Target sequence: MKSPPLPAKFKMHAAYPNPFNPTTTLSYTLPNKNNVTIRLLDLRGGILKTHRLGKQNVGRQLFKIDGRNLASGTYIAQVETAGSVLNQKITLLK

Starting antibody Fv: VH: DVQLQESGPSLVKPSQTLSLTCSVTGDSITNDGWSWIRKFPGNRLEYMGFVSRSGNTYYNPSLKSRISITRDTSKNQYYLDLNSVTTEDTATYYCANEALDYWGQGTLVTVSA VL: DIVLTQSPATLSVTPGNSVSLSCRASQSIDIFLHWYQQKSHESPRLLIKYASTLQSGIPSRFSGSGSGTDFTLSINSVETEDFGMYFCQQEDMEPLTFGGGTKLEIK

In silico complex, binder last:
């Protein structure tokens, strides 16, 4: 008889709140336990923050981005695992 | 056991390009990102930049676009090129994984006429 | 760039006594601060990640605390092998930066 649950895919969920002031929470789903790196980029692709979280468990994960020291504007939040990246735009409105 | 070993010239003349190699053994370089760091006389450490696992690069703006970090997965090596060097680039150069968990032994490069 | 200011620059201690080393950041870096030890002619060795997480293989006499702008590395009952340089390093904003170091030396 079935059914084993389907494996999770690497995916990123909408950050909440967005727009944010001064913090938002990224949410992403890992299909396997693996190293995760979180980056925040400006719209030109310049890297502003890099957080290297080490191995994170399979399933849904949360990470708080703190914009306290950033100017209001639109940024790219990036999650990297296993050599793959996912991006989303987030908007800081102070 | 992952091991990192820097190699390259110990003496470079001003205006030349400093080129260093980091040889990685014990794991594939595709399994991590990789950094270069240098230590000046007087114990000041400077983070130079990285190439990520996915191939993205970051370079410290202090290096004024003189820096390039590349990798060759077939040789399991990654590289530092720093062009237009001056005596102020004299330092011990370290390779490390991107997170700076483990470092090579370091190689002293002197820039002198 | 985020400036990390370490104090004192030099700390003389008799083995067996306890010490604390300070690292102050020019802006909040939350918990994204790491501590390294570097002995003469060696590469840096990671001791503590994320302000307080002791790394595998590091003696339990080392501990870290703090968040925001003020961080402390503590060594309980200093041993002769502990003498050397100690650096803090922040991982909150690019470029990553290091403190100027504290030299721990025998009294």
């Amino acid at each position: 008889m079935k059914s084993p649950p389907l494996p999770a895919k690497f995916k990123m969920h909408a950050a909440y709140p967005n727009p944010f002031n001064p913090t938002t929470t990224l949410s992403y789903t890992l299909p396997n336990k693996n190293n995760v790196t979180i980056r925040l980029l400006d719209l030109r692709g310049g890297i502003l923050k890099t957080h290297r979280l080490g191995k994170q468990n399979v399933g849904r994960q949360l990470f708080k981005i703190d914009g306290r020291n950033l100017a209001s504007g639109t940024y790219i939040a990036q999650v990297e695992t296993a050599g793959s990246v996912l991006n989303q735009k987030i908007t800081l409105l102070k | 056991d992952v091991q990192l070993q820097e190699s390259g010239p110990s003496l470079v003349k001003p205006s030349q390009t400093l080129s260093l190699t980091c040889s990685v053994t014990g794991d594939s370089i595709t399994n991590d990102g990789w950094s270069w760091i240098r230590k000046f006389p007087g114990n000041r450490l400077e983070y130079m930049g990285f190439v990520s696992r996915s191939g993205n690069t970051y370079y410290n703006p202090s290096l004024k676009s003189r820096i390039s970090i590349t990798r060759d997965t077939s040789k399991n090596q990654y590289y530092l090129d720093l062009n237009s060097v001056t005596t102020e680039d004299t330092a011990t150069y370290y390779c490390a994984n991107e997170a700076l968990d483990y470092w090579g032994q370091g190689t002293l490069v002197t820039v002198s006429a | 760039d985020i400036v990390l200011t370490q104090s004192p620059a030099t700390l003389s201690v008799t083995p067996g006594n306890s010490v604390s080393l300070s690292c102050r950041a020019s802006q909040s870096i939350d918990i994204f601060l790491h501590w390294y030890q570097q002995k003469s002619h060696e590469s840096p060795r990671l001791l503590i990640k994320y302000a307080s997480t002791l790394q595998s293989g590091i003696p339990s006499r080392f501990s870290g605390s703090g968040s925001g702008t003020d961080f402390t590395l503590s060594i309980n009952s200093v041993e002769t092998e502990d003498f050397g340089m100690y650096f803090c390093q922040q991982e909150d904003m690019e470029p990553l930066t290091f403190g100027g170091g504290t030299k721990l030396e025998i009294k």

The target was a T9SS type A sorting domain-containing protein from a Marinimicrobia bacterium. The site centred on the stretch from Ile47 to Gly54, mostly strand, which mixed hydrophobic side chains with Lys49, His51 and Arg52. Other strands contributed Arg39, Phe63, Gln78 and Glu80, while loops added Arg68, Asn69, Ala82 and Gly83.

All structures and outcomes here were computed predictions, and none was measured in a laboratory. Each step was made from the running best and compared with it. Binder residues are marked VH or VL, unmarked residues belong to the target, and numbering is sequential along each chain.

## Step 1: VH p.Glu98Arg

Arginine replaced VH Glu98 in CDR-H3, which had formed salt bridges with Arg39 and Arg52. The variant was predicted to bind far worse, and the starting design was retained. It could not be placed reliably on the target, so its contacts were unknown. A positive charge facing these arginines probably turned attraction into repulsion.

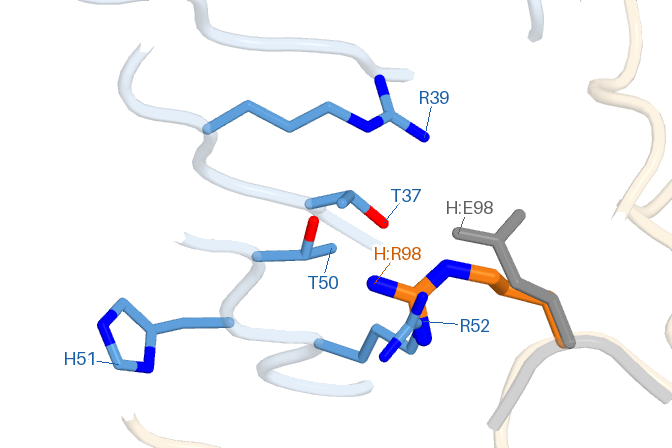
VH p.Glu98Arg overlaid on the earlier design's pose near Arg39 and Arg52, with the old side chain gray, the new one orange and target residues blue. Dashes in these pictures mark polar contacts in a single prediction; the text goes by what most predictions agree on, which may be fewer bonds.

## Step 2: VL p.Glu94Met

VL Glu94 in CDR-L3 lay along Ile47, Leu48 and Lys49, hydrogen-bonded to Thr50 and formed a salt bridge with Arg52. With methionine in its place, predicted affinity decreased, and the replacement was dropped. Methionine preserved the packing and a backbone hydrogen bond with Leu48, but lost the bonds to Thr50 and Arg52. The salt bridge from VH Glu98 to Arg52 also disappeared, and these polar losses likely explained the decline.

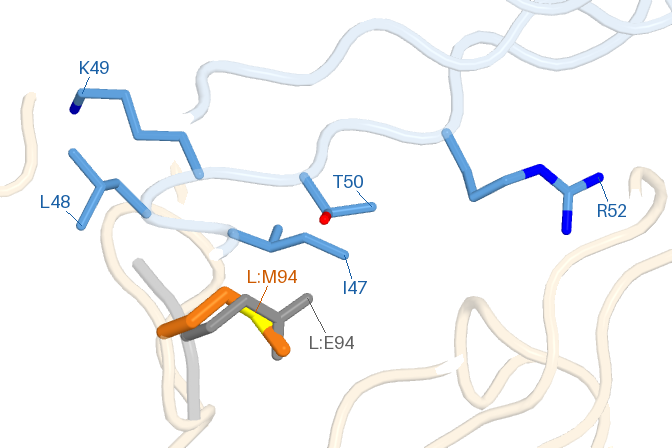
VL p.Glu94Met beside Ile47, Leu48, Lys49, Thr50 and Arg52.

## Step 3: VL p.Ser28Phe

In CDR-L1, VL Ser28 only grazed Asn69. Its replacement by phenylalanine came out ahead in the prediction and entered the running best. The new residue rested against Arg68, and its backbone hydrogen-bonded to Asn69. The larger side chain apparently reached a loop surface beyond the range of serine, where arginine offered a suitable partner for an aromatic ring.

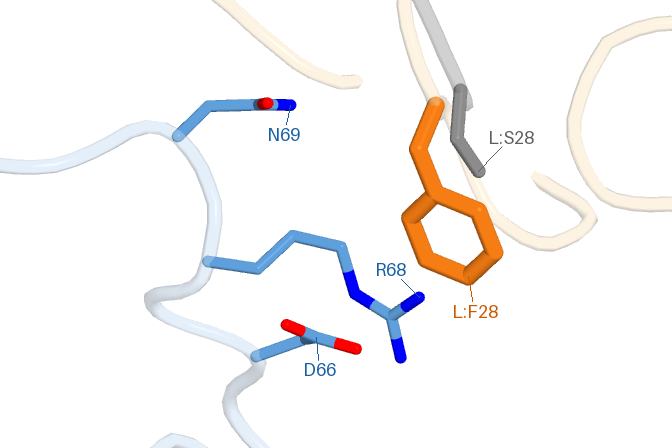
VL p.Ser28Phe with Asp66, Arg68 and Asn69.

## Step 4: VH p.Phe50Val

Valine replaced VH Phe50, a CDR-H2 residue in marginal contact with Arg39, Ile47, Thr50 and Arg52. The variant scored far below the running best and was discarded. Valine kept only a faint contact with Arg52. Such light contacts did not explain so large a loss, although the ring may have filled space or supported neighbouring binder loops.

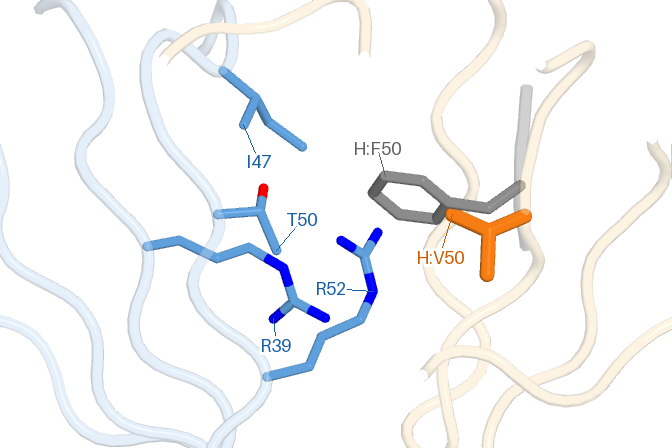
VH p.Phe50Val with Arg39, Ile47, Thr50 and Arg52.

## Step 5: VL p.Phe32Trp

VL Phe32 in CDR-L1, which sat against His51 and Phe63, was enlarged to tryptophan. This design was predicted to bind better and became the running best. Tryptophan kept those partners and added Leu53, suggesting that its broader ring covered the largely hydrophobic patch more fully. Gains elsewhere, including contacts from VH Ser52 and VH Ser54 to Glu80, may also have contributed.

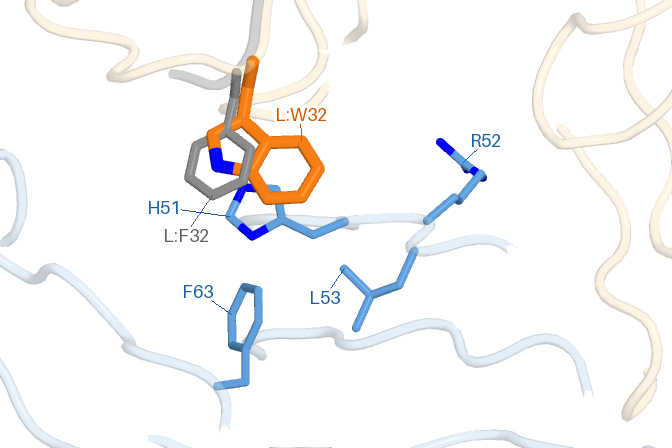
VL p.Phe32Trp beside His51, Leu53 and Phe63.

## Step 6: VL p.Asp92Asn

VL Asp92 in CDR-L3 formed a salt bridge with Lys49 and a hydrogen bond with His51. Exchanging it for asparagine was predicted to be harmful, so aspartate stayed. The amide hydrogen-bonded to Lys49, but the salt bridge and the His51 bond were gone, as was the bond from VH Ser52 to Glu80. Since the side chains were similar in size, the missing charge was the likeliest cause.

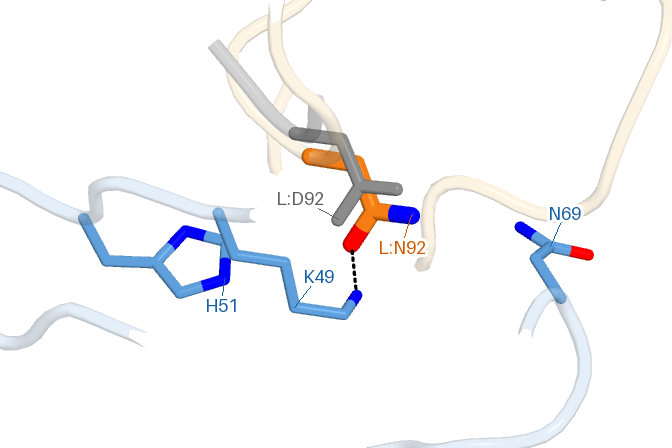
VL p.Asp92Asn with Lys49, His51 and Asn69.

## Step 7: VH p.Arg53Pro

Proline replaced VH Arg53 in CDR-H2, which leaned on Ala82 and Gly83. Predicted affinity was essentially unchanged, and the running best stood. Proline lay against Glu80, while VH Ser52 lost its hydrogen bond and VH Ser54 its packing there. The backbone of VH Glu98 gained a bond to Arg52. These changes may have balanced, and the arginine appeared dispensable.

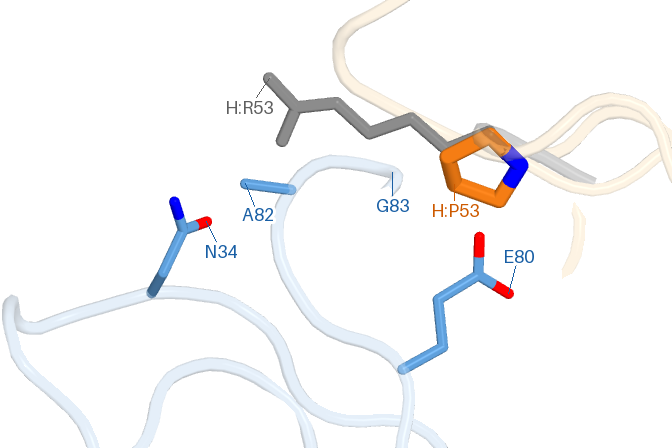
VH p.Arg53Pro near Glu80, Ala82 and Gly83.

## Step 8: VH p.Asn56Leu

VH Asn56, also in CDR-H2, made only glancing contact with Gln78. When leucine took its place, predicted affinity increased, and the replacement was carried forward. Leucine settled against Arg39 and Ile47, probably engaging a surface that asparagine had left largely unused. Around Glu80, some contacts from VH Ser52 and VH Ser54 were lost, but so was a potentially repulsive approach by VH Glu98.

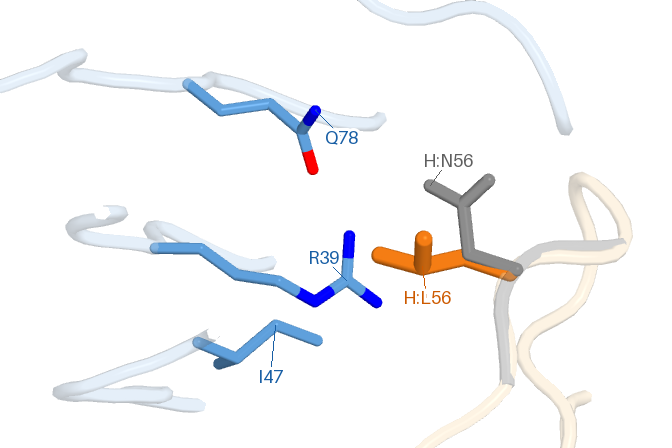
VH p.Asn56Leu with Arg39, Ile47 and Gln78.

## Step 9: VH p.Leu56Met

The newly placed VH Leu56, touching Arg39 and Ile47, was changed to methionine. The variant scored about level with the running best, and leucine remained. Methionine retained Ile47 and exchanged Arg39 for Gln78, which suggested that either set of contacts served comparably well.

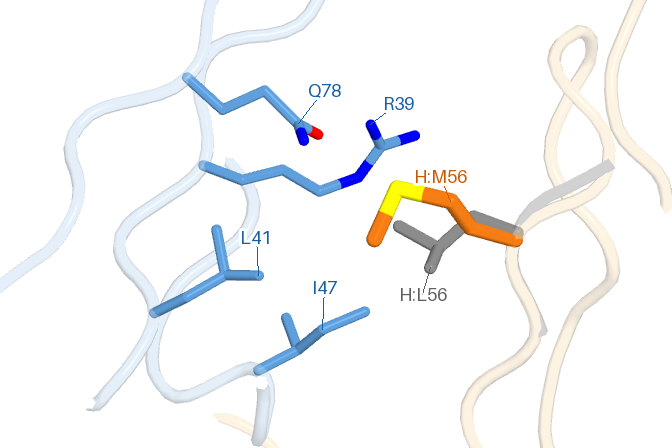
VH p.Leu56Met among Arg39, Leu41, Ile47 and Gln78.

## Step 10: VL p.Glu91Arg

VL Glu91 in CDR-L3 held Arg52 through a salt bridge, close packing and a hydrogen bond to the target backbone. With arginine here, the design came out far behind in the prediction and was set aside. Those interactions gave way to a positive charge close to Arg52, and VH Ala99, VL Asp92 and VL Glu94 also lost contacts. Repulsion probably disturbed the centre of the interface.

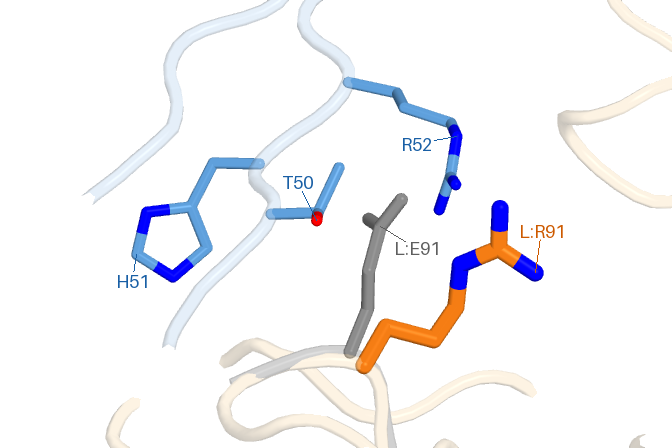
VL p.Glu91Arg beside Thr50, His51 and Arg52.

## Step 11: VH p.Thr57Arg

Arginine replaced VH Thr57 in CDR-H2, which scarcely reached Ile47. The replacement was predicted to be harmless but brought no gain and was not kept. Arginine likewise only brushed Ile47, so the position probably lay too far outside the interface for its size or charge to matter.

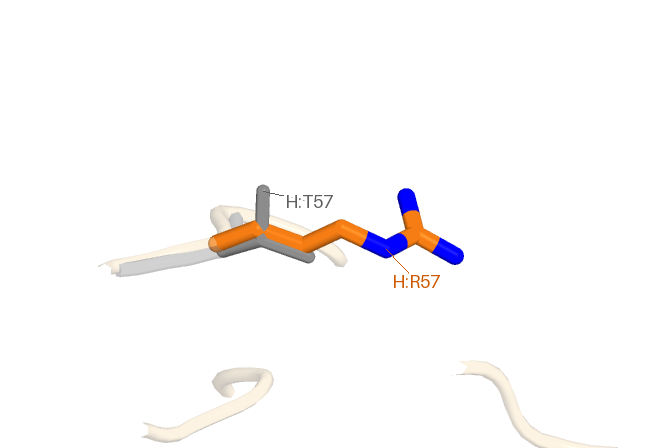
VH p.Thr57Arg, with no target residue close enough to be drawn.

## Step 12: VL p.Trp32Ser

VL Trp32, covering His51, Leu53 and Phe63, was reduced to serine. Predicted affinity decreased sharply, and tryptophan was retained. Serine had no stable contact with the target, and VL Asp92 lost its hydrogen bonds to His51. New CDR-H2 contacts with Asn34 and Glu80 did not compensate. Together with step 5, this suggested that the patch rewarded a large aromatic surface.

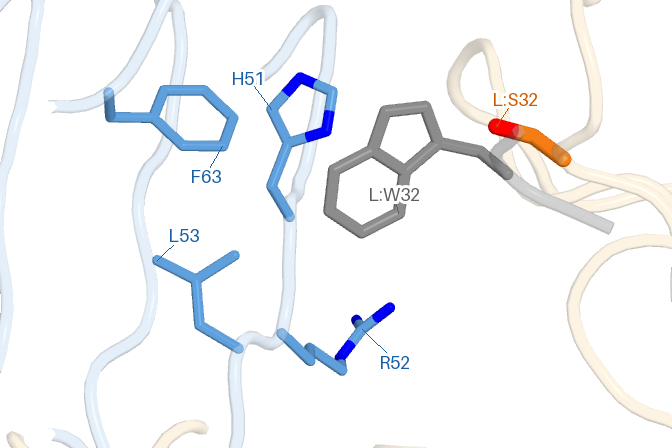
VL p.Trp32Ser with His51, Leu53 and Phe63.

## Step 13: VH p.Leu56Gln

Polar glutamine replaced VH Leu56 beside Arg39 and Ile47. The variant was predicted to bind about as well, leaving the running best unchanged. Glutamine hydrogen-bonded to Gln78, and VH Phe50 closed against Ile47, although VH Glu98 again approached the like-charged Glu80. Because leucine, methionine and glutamine performed alike, making firmer contact than asparagine seemed more important than hydrophobicity.

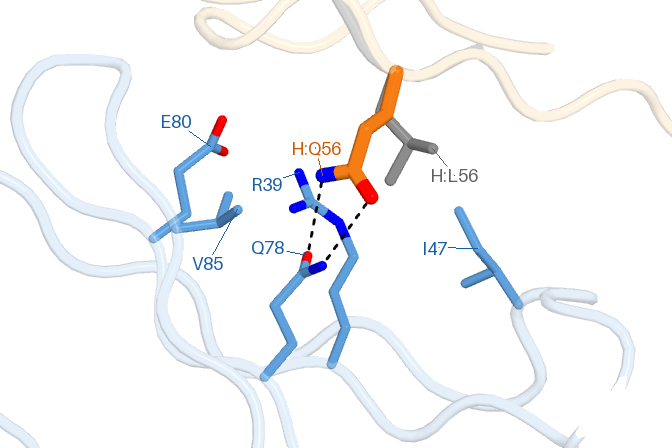
VH p.Leu56Gln near Arg39, Ile47, Gln78 and Glu80.

## Step 14: VH p.Ser52Thr

VH Ser52 in CDR-H2 lay at the fringe of Arg39 and Glu80, and threonine added a methyl group to it. The replacement was predicted to be very harmful and was rejected. Threonine pressed against Arg39, while VH Leu56 lost that contact. Hydrogen bonds from VL Glu91 to the Arg52 backbone and from the VL Asp92 backbone to His51 also vanished. The branched side chain may have crowded a tight space and shifted the whole interface.

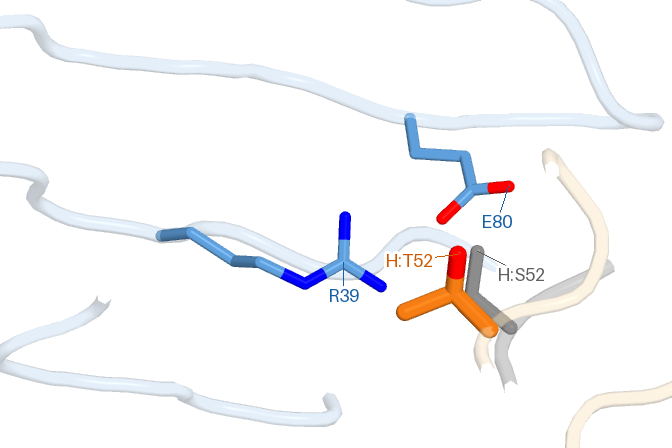
VH p.Ser52Thr with Arg39 and Glu80.

## Step 15: VL p.Tyr50Phe

VL Tyr50 in CDR-L2 hydrogen-bonded to the backbone of Arg52. Phenylalanine, which lacks the hydroxyl, came out roughly even in the prediction and was not adopted. The ring made only slight contact with Arg52, while VL Glu94 regained a salt bridge to that residue. Either the hydrogen bond contributed little, or the salt bridge may have offset its loss.

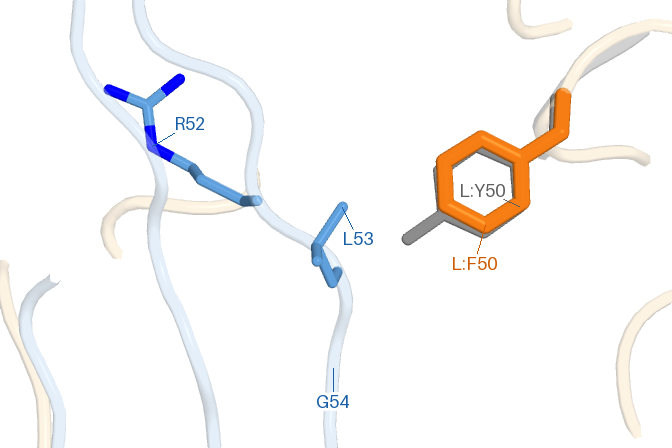
VL p.Tyr50Phe beside Arg52, Leu53 and Gly54.

## Step 16: VL p.Phe28Trp

Tryptophan replaced VL Phe28, which lay against Arg68 and bonded through its backbone to Asn69. Predicted affinity held steady, so phenylalanine was kept. The contacts were the same, suggesting that the smaller ring already covered the available surface.

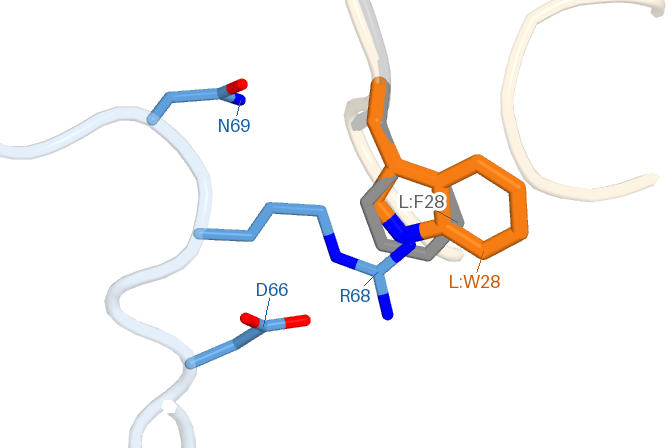
VL p.Phe28Trp with Asp66, Arg68 and Asn69.

## The final design

The overall best design: VH: DVQLQESGPSLVKPSQTLSLTCSVTGDSITNDGWSWIRKFPGNRLEYMGFVSRSGLTYYNPSLKSRISITRDTSKNQYYLDLNSVTTEDTATYYCANEALDYWGQGTLVTVSA VL: DIVLTQSPATLSVTPGNSVSLSCRASQFIDIWLHWYQQKSHESPRLLIKYASTLQSGIPSRFSGSGSGTDFTLSINSVETEDFGMYFCQQEDMEPLTFGGGTKLEIK

It combined VL p.Ser28Phe/p.Phe32Trp with VH p.Asn56Leu. Its interface was modelled with confidence, and it was predicted to bind far better than the starting design.

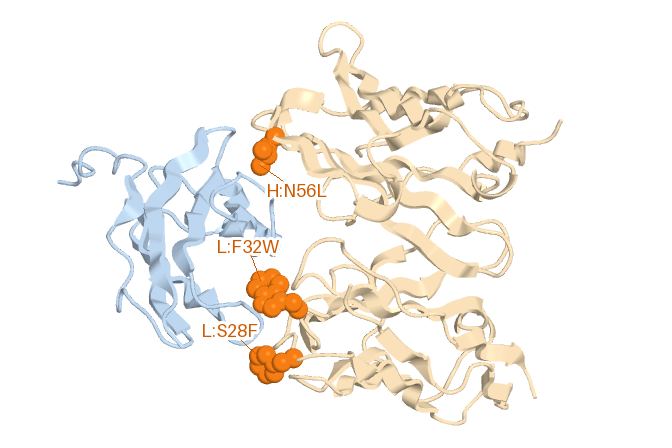
The final complex, with the target pale blue, the binder pale orange and side chains that differ from the start as orange spheres.

## What the predictions favoured

The predictions favoured acidic side chains facing the target's basic centre: VH Glu98 at Arg39 and Arg52, VL Glu91 at Arg52, and VL Asp92 at Lys49, with VL Glu94 bonding to Thr50. Around this core, they preferred tryptophan at VL 32 over His51, Leu53 and Phe63, and either phenylalanine or tryptophan at VL 28 against Arg68. At VH 56, leucine, methionine and glutamine all engaged the target comparably. VH Phe50 and the small VH Ser52 were best preserved despite their sparse contacts, whereas VH 53, VH 57 and VL 50 each tolerated the one replacement tried.

The changes to avoid, on these predictions, were reversing or removing the core's negative charges, shrinking the aromatic residues at VL 32 and VH 50, and adding a branch at VH 52.